What is the target? It is a cupin type-2 domain-containing protein from the unclassified candidate division NC10, and the chain used here may be only one domain of it. Cupins are known for their compact β-barrel fold.

Target sequence: MIIHTSAIEGYEPPLPRKGILKYLVDPEKTGAKSFVMGFTSIEPGTGTVLAQHPEEEAYYLLRGRARAMVGGEVKEVGPGTVIFIPSNARHQIDSLGPEPLEFVWTTSPQPKRLAPKENWKKIPPA

What is being redesigned against it? A minibinder of 65 residues, the first incumbent. Each candidate changes the incumbent of the moment, and replaces it only if it comes out ahead.

Starting binder sequence: MEVIPFDEFDDEDREFQRELIKIRFQTFLDDPGLADPEAVEALFEEYLYYPDDPELRELRDRLKQ

A model of the two together, with the target as the first chain:
Amino acid sequence: MIIHTSAIEGYEPPLPRKGILKYLVDPEKTGAKSFVMGFTSIEPGTGTVLAQHPEEEAYYLLRGRARAMVGGEVKEVGPGTVIFIPSNARHQIDSLGPEPLEFVWTTSPQPKRLAPKENWKKIPPA
Amino acid sequence: MEVIPFDEFDDEDREFQRELIKIRFQTFLDDPGLADPEAVEALFEEYLYYPDDPELRELRDRLKQ
Repeated sequence: MIIHTSAIEGYEPPLPRKGILKYLVDPEKTGAKSFVMGFTSIEPGTGTVLAQHPEEEAYYLLRGRARAMVGGEVKEVGPGTVIFIPSNARHQIDSLGPEPLEFVWTTSPQPKRLAPKENWKKIPPA
Repeated sequence: MEVIPFDEFDDEDREFQRELIKIRFQTFLDDPGLADPEAVEALFEEYLYYPDDPELRELRDRLKQ
């Protein structure tokens, strides 16, 4: 599959995060078996909830400024930053603005359940 | 992906979340053009976990005006 992300359906995750989530590589869309990859955009002054899971995760920041916490380590970061989230590390990321925070992320192994996107507002492809 | 619900926060989680809420308030106060109404509403919902915090209450009252 070779596709521009503008052609991929997005979702609005529930608050407190205001933004867009797109699943880029997942079992349903691509038949991938080993990992999930997504894209996330977060509006300034909002951020993720505190999360923890056994899957390892990594972010690559594309745009915007962020305050990130991983396992108690806190840092302000910008585009080109890699964030590695070890298995079961507590983590959270906030968009500092003025432009939206944009990053790609990947998790491995695939979680048994993806987020319950069925209950989220859909954003049609461009 | 597993969200930790607020009633499962330990003291460190609660303090970290408090500092994030403070920063979010400051972001909107410093640049009102960023203060999307839905985002502000969500921030007020998160503030309710700390209703007796005088610093967060001051920030909330300033943003509410």

Everything said here about structure and binding is a computer prediction; none of it has been measured in a laboratory.

What does the site look like? It combines strand residues of the target (R67, M69, V74, Q92, D94 and S95) with loop residues, including L15, P16, K18, the stretch from E43 to G47, V49 to H53, R90 and L96. Greasy patches therefore lie beside charges of both signs: K18, R67 and R90 are positive, E43 and D94 negative. The binder meets this surface with an N-terminal loop, helix 1 and helix 2.

What happens when R24, in helix 1 of the binder, becomes leucine, R24L?

Result: The candidate comes out far behind the incumbent in the prediction, so R24 stays. In the incumbent, R24 forms a salt bridge with D94 of the target and lies against G45. With L24 the model no longer settles on a reliable placement, so no new contacts can be read. Leucine has no charge to offer D94, which probably accounts for part of the loss.

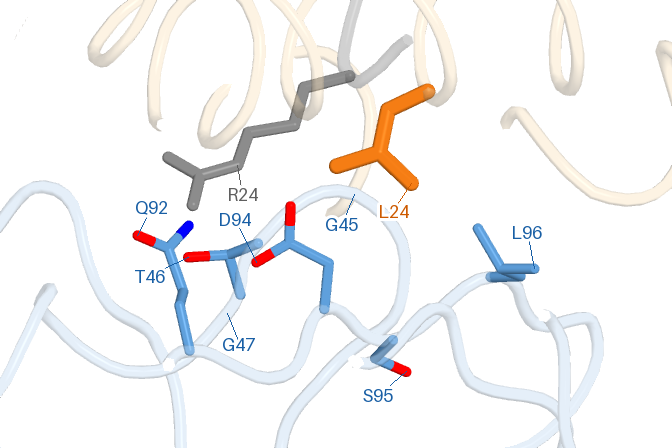
Close-up of R24L with target residues G45, T46, G47, Q92, D94, S95 and L96; the old side chain is gray, the new one orange and the target's residues blue. In every panel, a dashed line is a polar contact in that particular model; some don't hold up in repeat predictions, and the text doesn't count them.

And F28, further along helix 1, replaced by asparagine, F28N?

Result: This replacement is predicted to be strongly deleterious, and F28 is kept. The aromatic ring of F28 rests against G45 of the target. N28 yields no dependable pose to compare. A likely reason is that asparagine lacks the ring and brings a polar group instead.

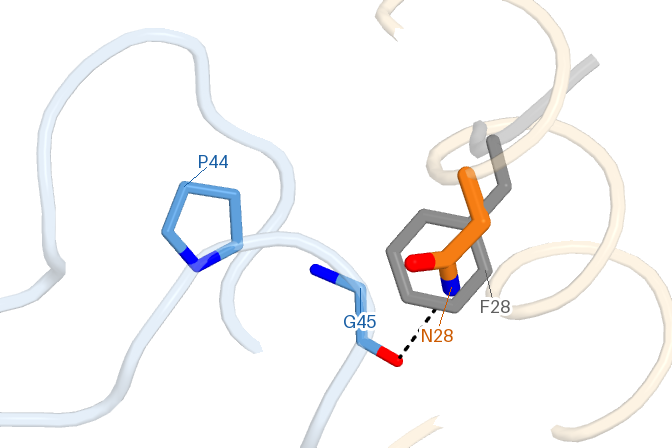
Close-up of F28N, drawn with target residues P44 and G45.

What if E46, in helix 2 of the binder, is turned into arginine, E46R?

Result: The candidate is a poorer predicted binder, and the incumbent stands. E46 sits against P16 of the target, and the placement of R46 is too uncertain to interpret. The replacement reverses the charge, but the known contact is with an uncharged proline, so the contacts leave the drop unexplained.

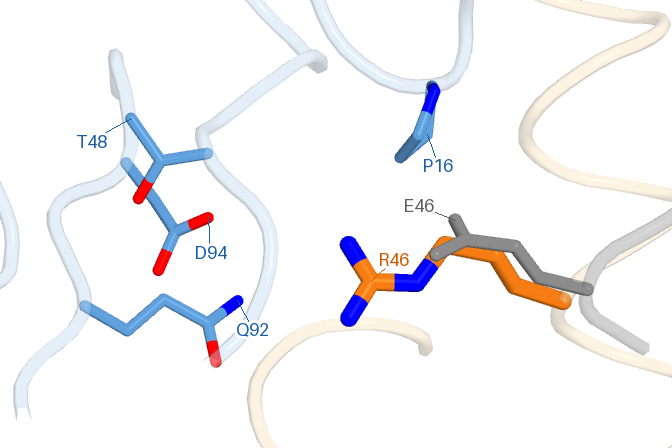
Close-up of E46R, with target residues P16, T48, Q92 and D94 shown.

How does the binder respond to F9Y, tyrosine for phenylalanine in the N-terminal loop?

Result: It is predicted to be about neutral, and the incumbent keeps F9. Both side chains nestle against L50 of the target. Tyrosine retains the aromatic ring, which probably explains why its extra hydroxyl makes so little difference.

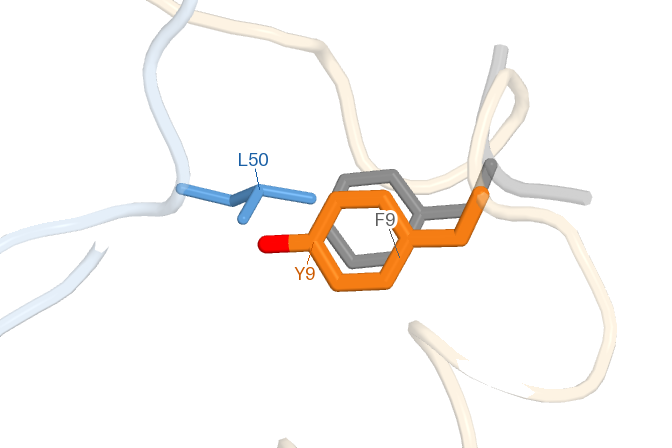
Close-up of F9Y beside target residue L50.

Can aspartate stand in for glutamate at E38, in helix 2 of the binder, E38D?

Result: The prediction puts the candidate level with the incumbent, which remains in place. E38 makes a salt bridge with K18 of the target, and D38 makes one too. Keeping the negative charge appears to be enough here, even on a shorter side chain.

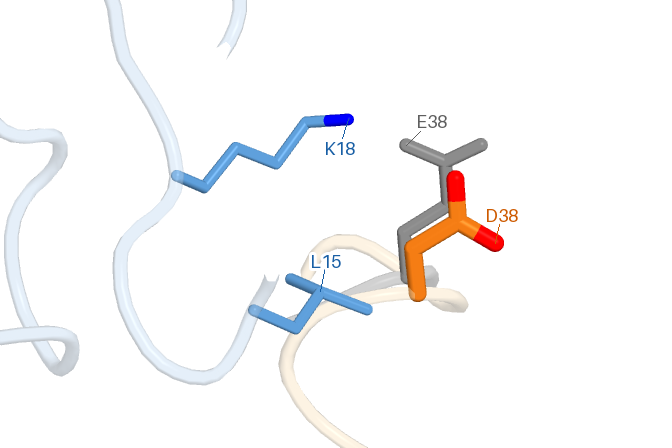
Close-up of E38D, drawn with target residues L15 and K18.

What does L34M do, methionine for leucine in the loop between the helices?

Result: The modelled interface deteriorates, and L34 is retained. L34 packs against P44 of the target, while M34 comes without a trustworthy pose. Both side chains are nonpolar and of similar size, so the contacts do not say why leucine fares better.

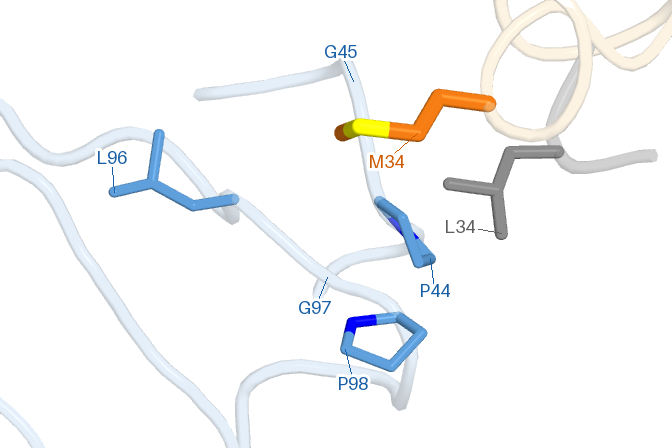
Close-up of L34M, with target residues P44, G45, L96, G97 and P98 shown.

What about the second residue of the binder, in the N-terminal loop, changed from glutamate to leucine, E2L?

Result: The candidate lands behind the incumbent in the prediction, so E2 remains. The backbone of E2 hydrogen-bonds with the backbone of Q52 in the target. Leucine has a backbone as well, so this contact alone cannot account for the loss, and L2 has no clear modelled position to examine.

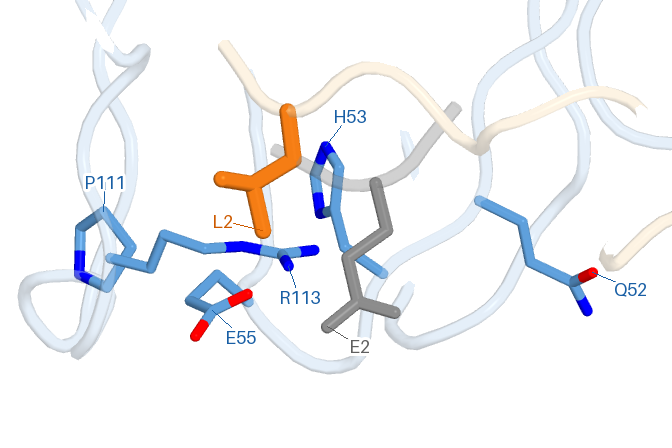
Close-up of E2L with target residues Q52, H53, E55, P111 and R113.

Is there room for a larger side chain at I23, in helix 1 of the binder, with I23W?

Result: Predicted binding falls sharply, and the incumbent is unchanged. I23 lies against R67 of the target. Once tryptophan takes its place, the model offers no firm arrangement. Tryptophan is much bulkier than isoleucine, so crowding is a plausible cause, though it cannot be seen directly.

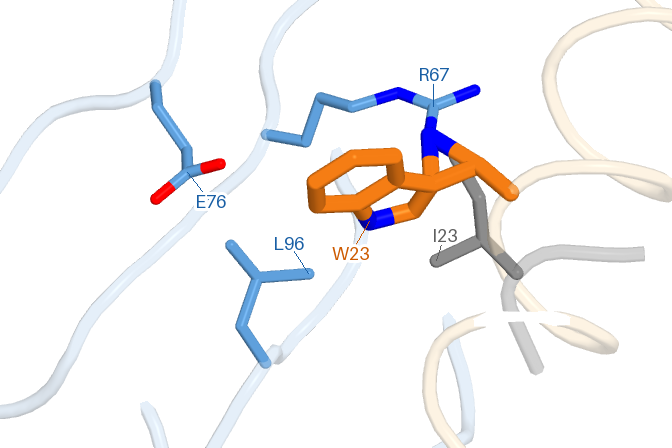
Close-up of I23W, drawn with target residues R67, E76 and L96.

What follows when F16, in helix 1, is cut back to alanine, F16A?

Result: The replacement is predicted to be severely deleterious; F16 stays. This phenylalanine covers M69, V74 and Q92 of the target. With A16 the pose becomes too unsure to read. Alanine gives up the whole aromatic ring, and with it, most likely, much of that nonpolar cover.

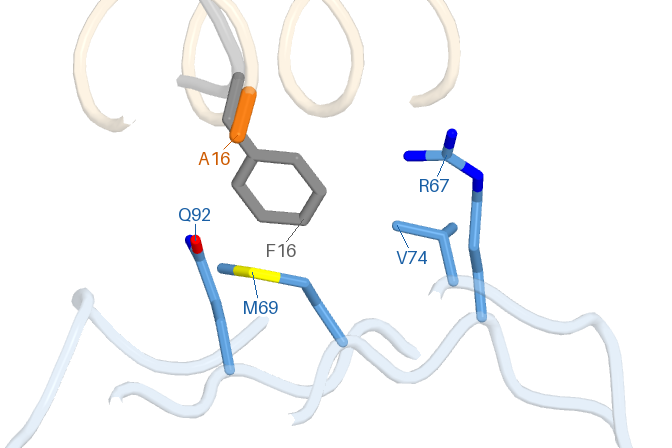
Close-up of F16A, with target residues R67, M69, V74 and Q92 shown.

Does methionine, which is also nonpolar but much larger than alanine, serve at the same place, F16M?

Result: No, this candidate too is a far poorer predicted binder, and the incumbent holds. The contacts at stake are again those with M69, V74 and Q92, and M16 cannot be placed with confidence either. Since methionine keeps bulk and greasiness, the aromatic ring itself seems to matter here.

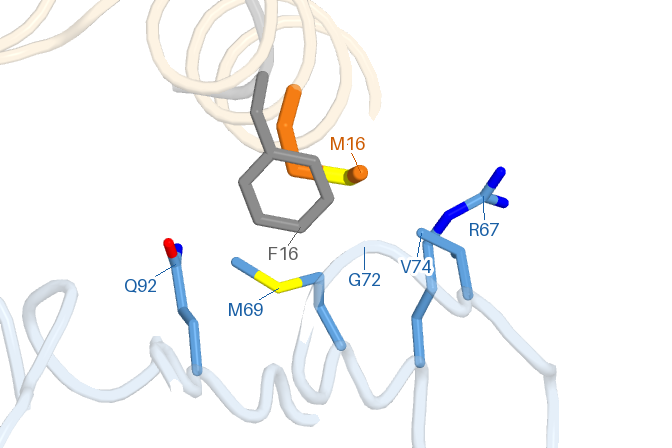
Close-up of F16M, drawn with target residues R67, M69, G72, V74 and Q92.

Would F28 tolerate a nonpolar replacement, F28L?

Result: The candidate trails the incumbent in the prediction, so F28 is kept again. The shortfall is plain, though not as large as with F28N. The incumbent's contact is the one between F28 and G45 of the target, and L28 has no reliable pose. Leucine and asparagine both lack the ring, which fits a preference for an aromatic side chain.

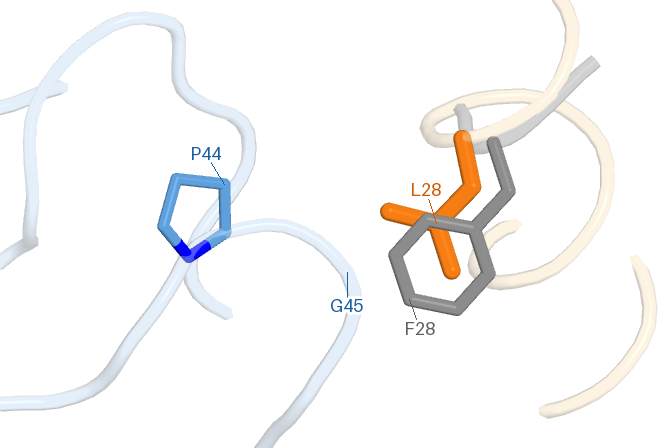
Close-up of F28L beside target residues P44 and G45.

What if A39, in helix 2 of the binder, becomes lysine, A39K?

Result: The modelled interface improves, and A39K is carried forward into a new incumbent. A39 only grazes K18 and T46 of the target. K39 forms a salt bridge with E43, hydrogen-bonds to the backbone of P44, and lies along K18, E43 and T46. The positive charge facing E43 probably helps. There are costs: D36 of the binder now has its own negative charge near E43 and loses its packing on K18, while T27 loses its packing on G45.

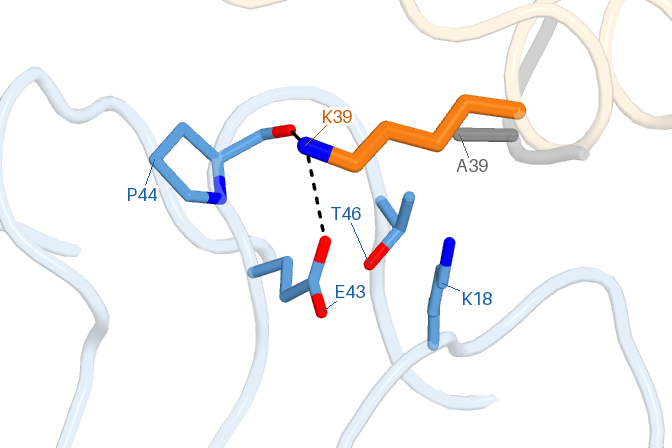
Close-up of A39K, with target residues K18, E43, P44 and T46 shown.

With K39 in place, what does trimming L20 in helix 1 to valine do, L20V?

Result: It is predicted to be beneficial, and L20V joins A39K in the incumbent. On local contacts alone this is surprising. L20 packs on R67, Q92 and D94 of the target, whereas V20 has only a light touch on D94. Elsewhere, R24 of the binder gains packing on T46, and D13 loses its packing on R90. The contacts do not clearly explain the gain.

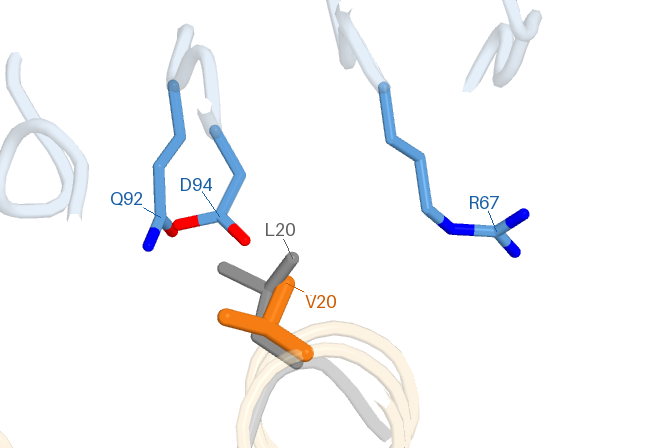
Close-up of L20V, drawn with target residues R67, Q92 and D94.

Can histidine take over from the lysine at position 39, K39H?

Result: The candidate is a poorer predicted binder, so K39 stays. H39 packs on L15 and K18 of the target but gives up the salt bridge with E43, the hydrogen bond to the backbone of P44 and the packing on T46. Binder residue T27 gains packing on P44 and G45, yet I23 loses R67 and E38 loses its salt bridge with K18. D36 is also no longer close to E43. Histidine is usually mostly uncharged near neutral pH, so it is probably a weaker partner for E43.

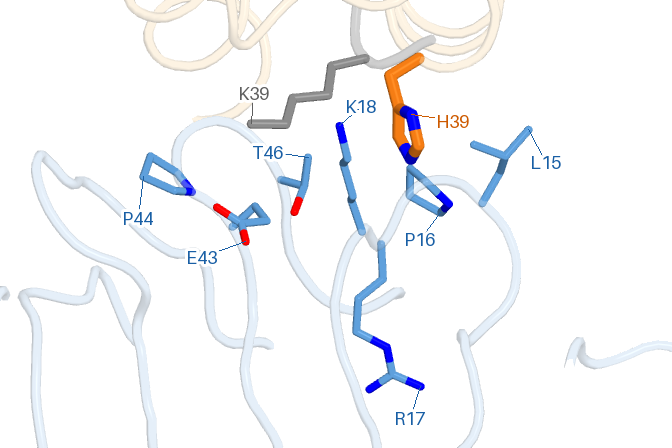
Close-up of K39H with target residues L15, P16, R17, K18, E43, P44 and T46.

Does D10, in the N-terminal loop of the binder, need its charge, or will serine do, D10S?

Result: The two come out about even in the prediction, and the incumbent keeps D10. D10 has no more than a marginal contact with R90 of the target, and S10 has no lasting contact at all. With so little at stake, a neutral outcome is unsurprising.

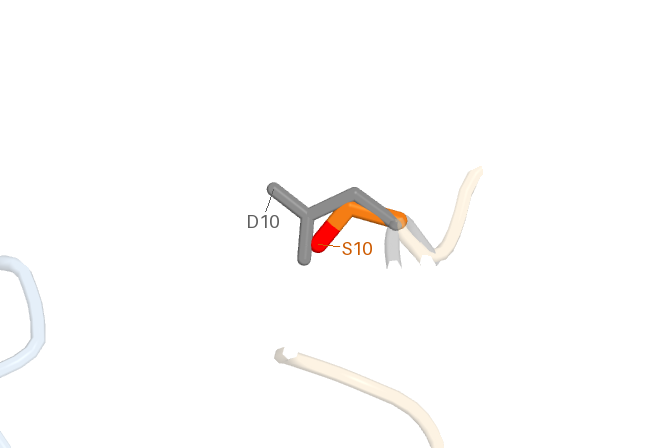
Close-up of D10S, where no target residue is close enough to be drawn.

What remains if F9 loses its ring altogether, F9A?

Result: The candidate drops far behind the incumbent in the prediction, and F9 is retained. F9 packs on L50 of the target, while A9 holds no steady contact. Further losses appear in the binder: M1 and I4 leave A51, and Q17 loses its hydrogen bond to Q92. D13 gains packing on R90 and V20 on Q92, without rescuing the result. Alanine is probably too small to cover L50.

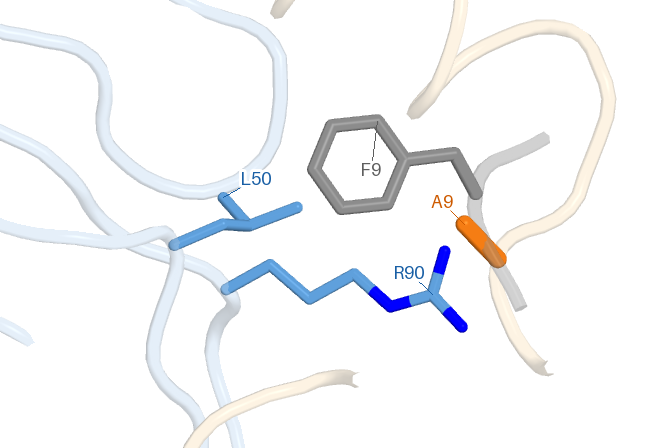
Close-up of F9A, drawn with target residues L50 and R90.

And T27, in helix 1 of the binder, replaced by leucine, T27L?

Result: The candidate comes out ahead in the prediction and becomes the incumbent. T27 makes only slight contact with G45 and L96 of the target, whereas L27 packs firmly on L96. A larger, nonpolar side chain beside a leucine is a plausible source of the gain.

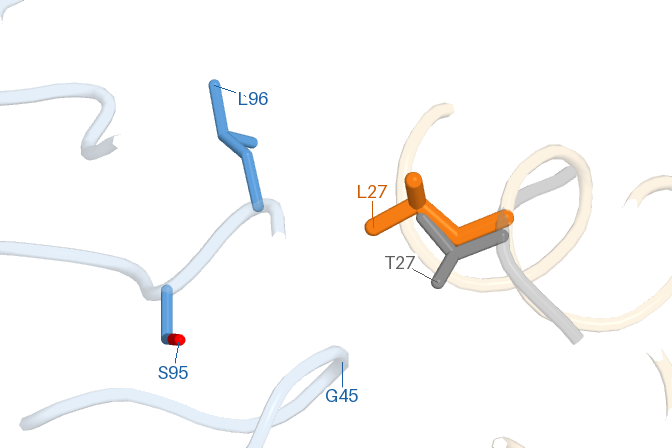
Close-up of T27L, with target residues G45, S95 and L96 shown.

Which design is best overall? It is the last incumbent, which carries A39K, L20V and T27L, and is predicted to be a far better binder than the starting design.

Final binder sequence: MEVIPFDEFDDEDREFQREVIKIRFQLFLDDPGLADPEKVEALFEEYLYYPDDPELRELRDRLKQ

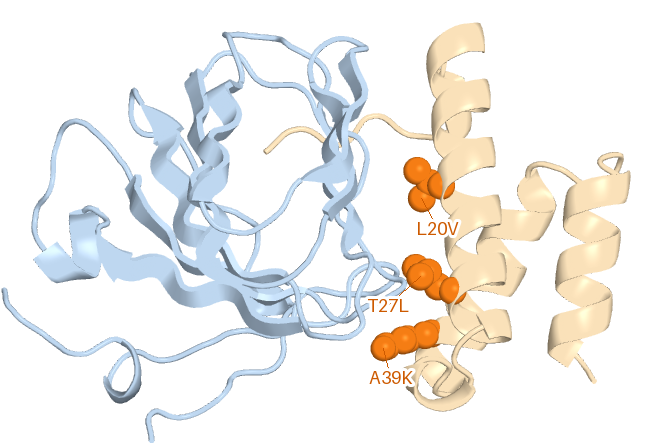
The whole final complex, with the target in pale blue, the binder in pale orange, and the side chains that differ from the start as orange spheres.

What does this target want from a binder? In helix 1, the predictions favor aromatic side chains at F16, over M69, V74 and Q92 of the target, and at F28, beside G45. Neither position does well with the nonpolar replacements tried. In the N-terminal loop, position 9 needs a ring over L50: phenylalanine and tyrosine serve equally, alanine does not.

Where do charges belong? The predictions favor a positive R24 facing D94, a negative residue at 38 facing K18, with glutamate or aspartate equally suitable, and a lysine at 39 reaching E43 and the backbone of P44. Alanine and histidine are both weaker choices at 39.

Where does size matter? Leucine at 27 is favored beside L96, and isoleucine at 23 over tryptophan near R67. Valine is preferred to leucine at 20, for reasons the contacts leave open.

What is best avoided? Removing the charge at R24, stripping the rings from F9, F16 or F28, and placing tryptophan at 23 all carry large predicted penalties. L34M, E2L and E46R are also unfavorable, but their causes remain unclear. Position 10, which hardly meets the target, appears free to vary, at least to serine.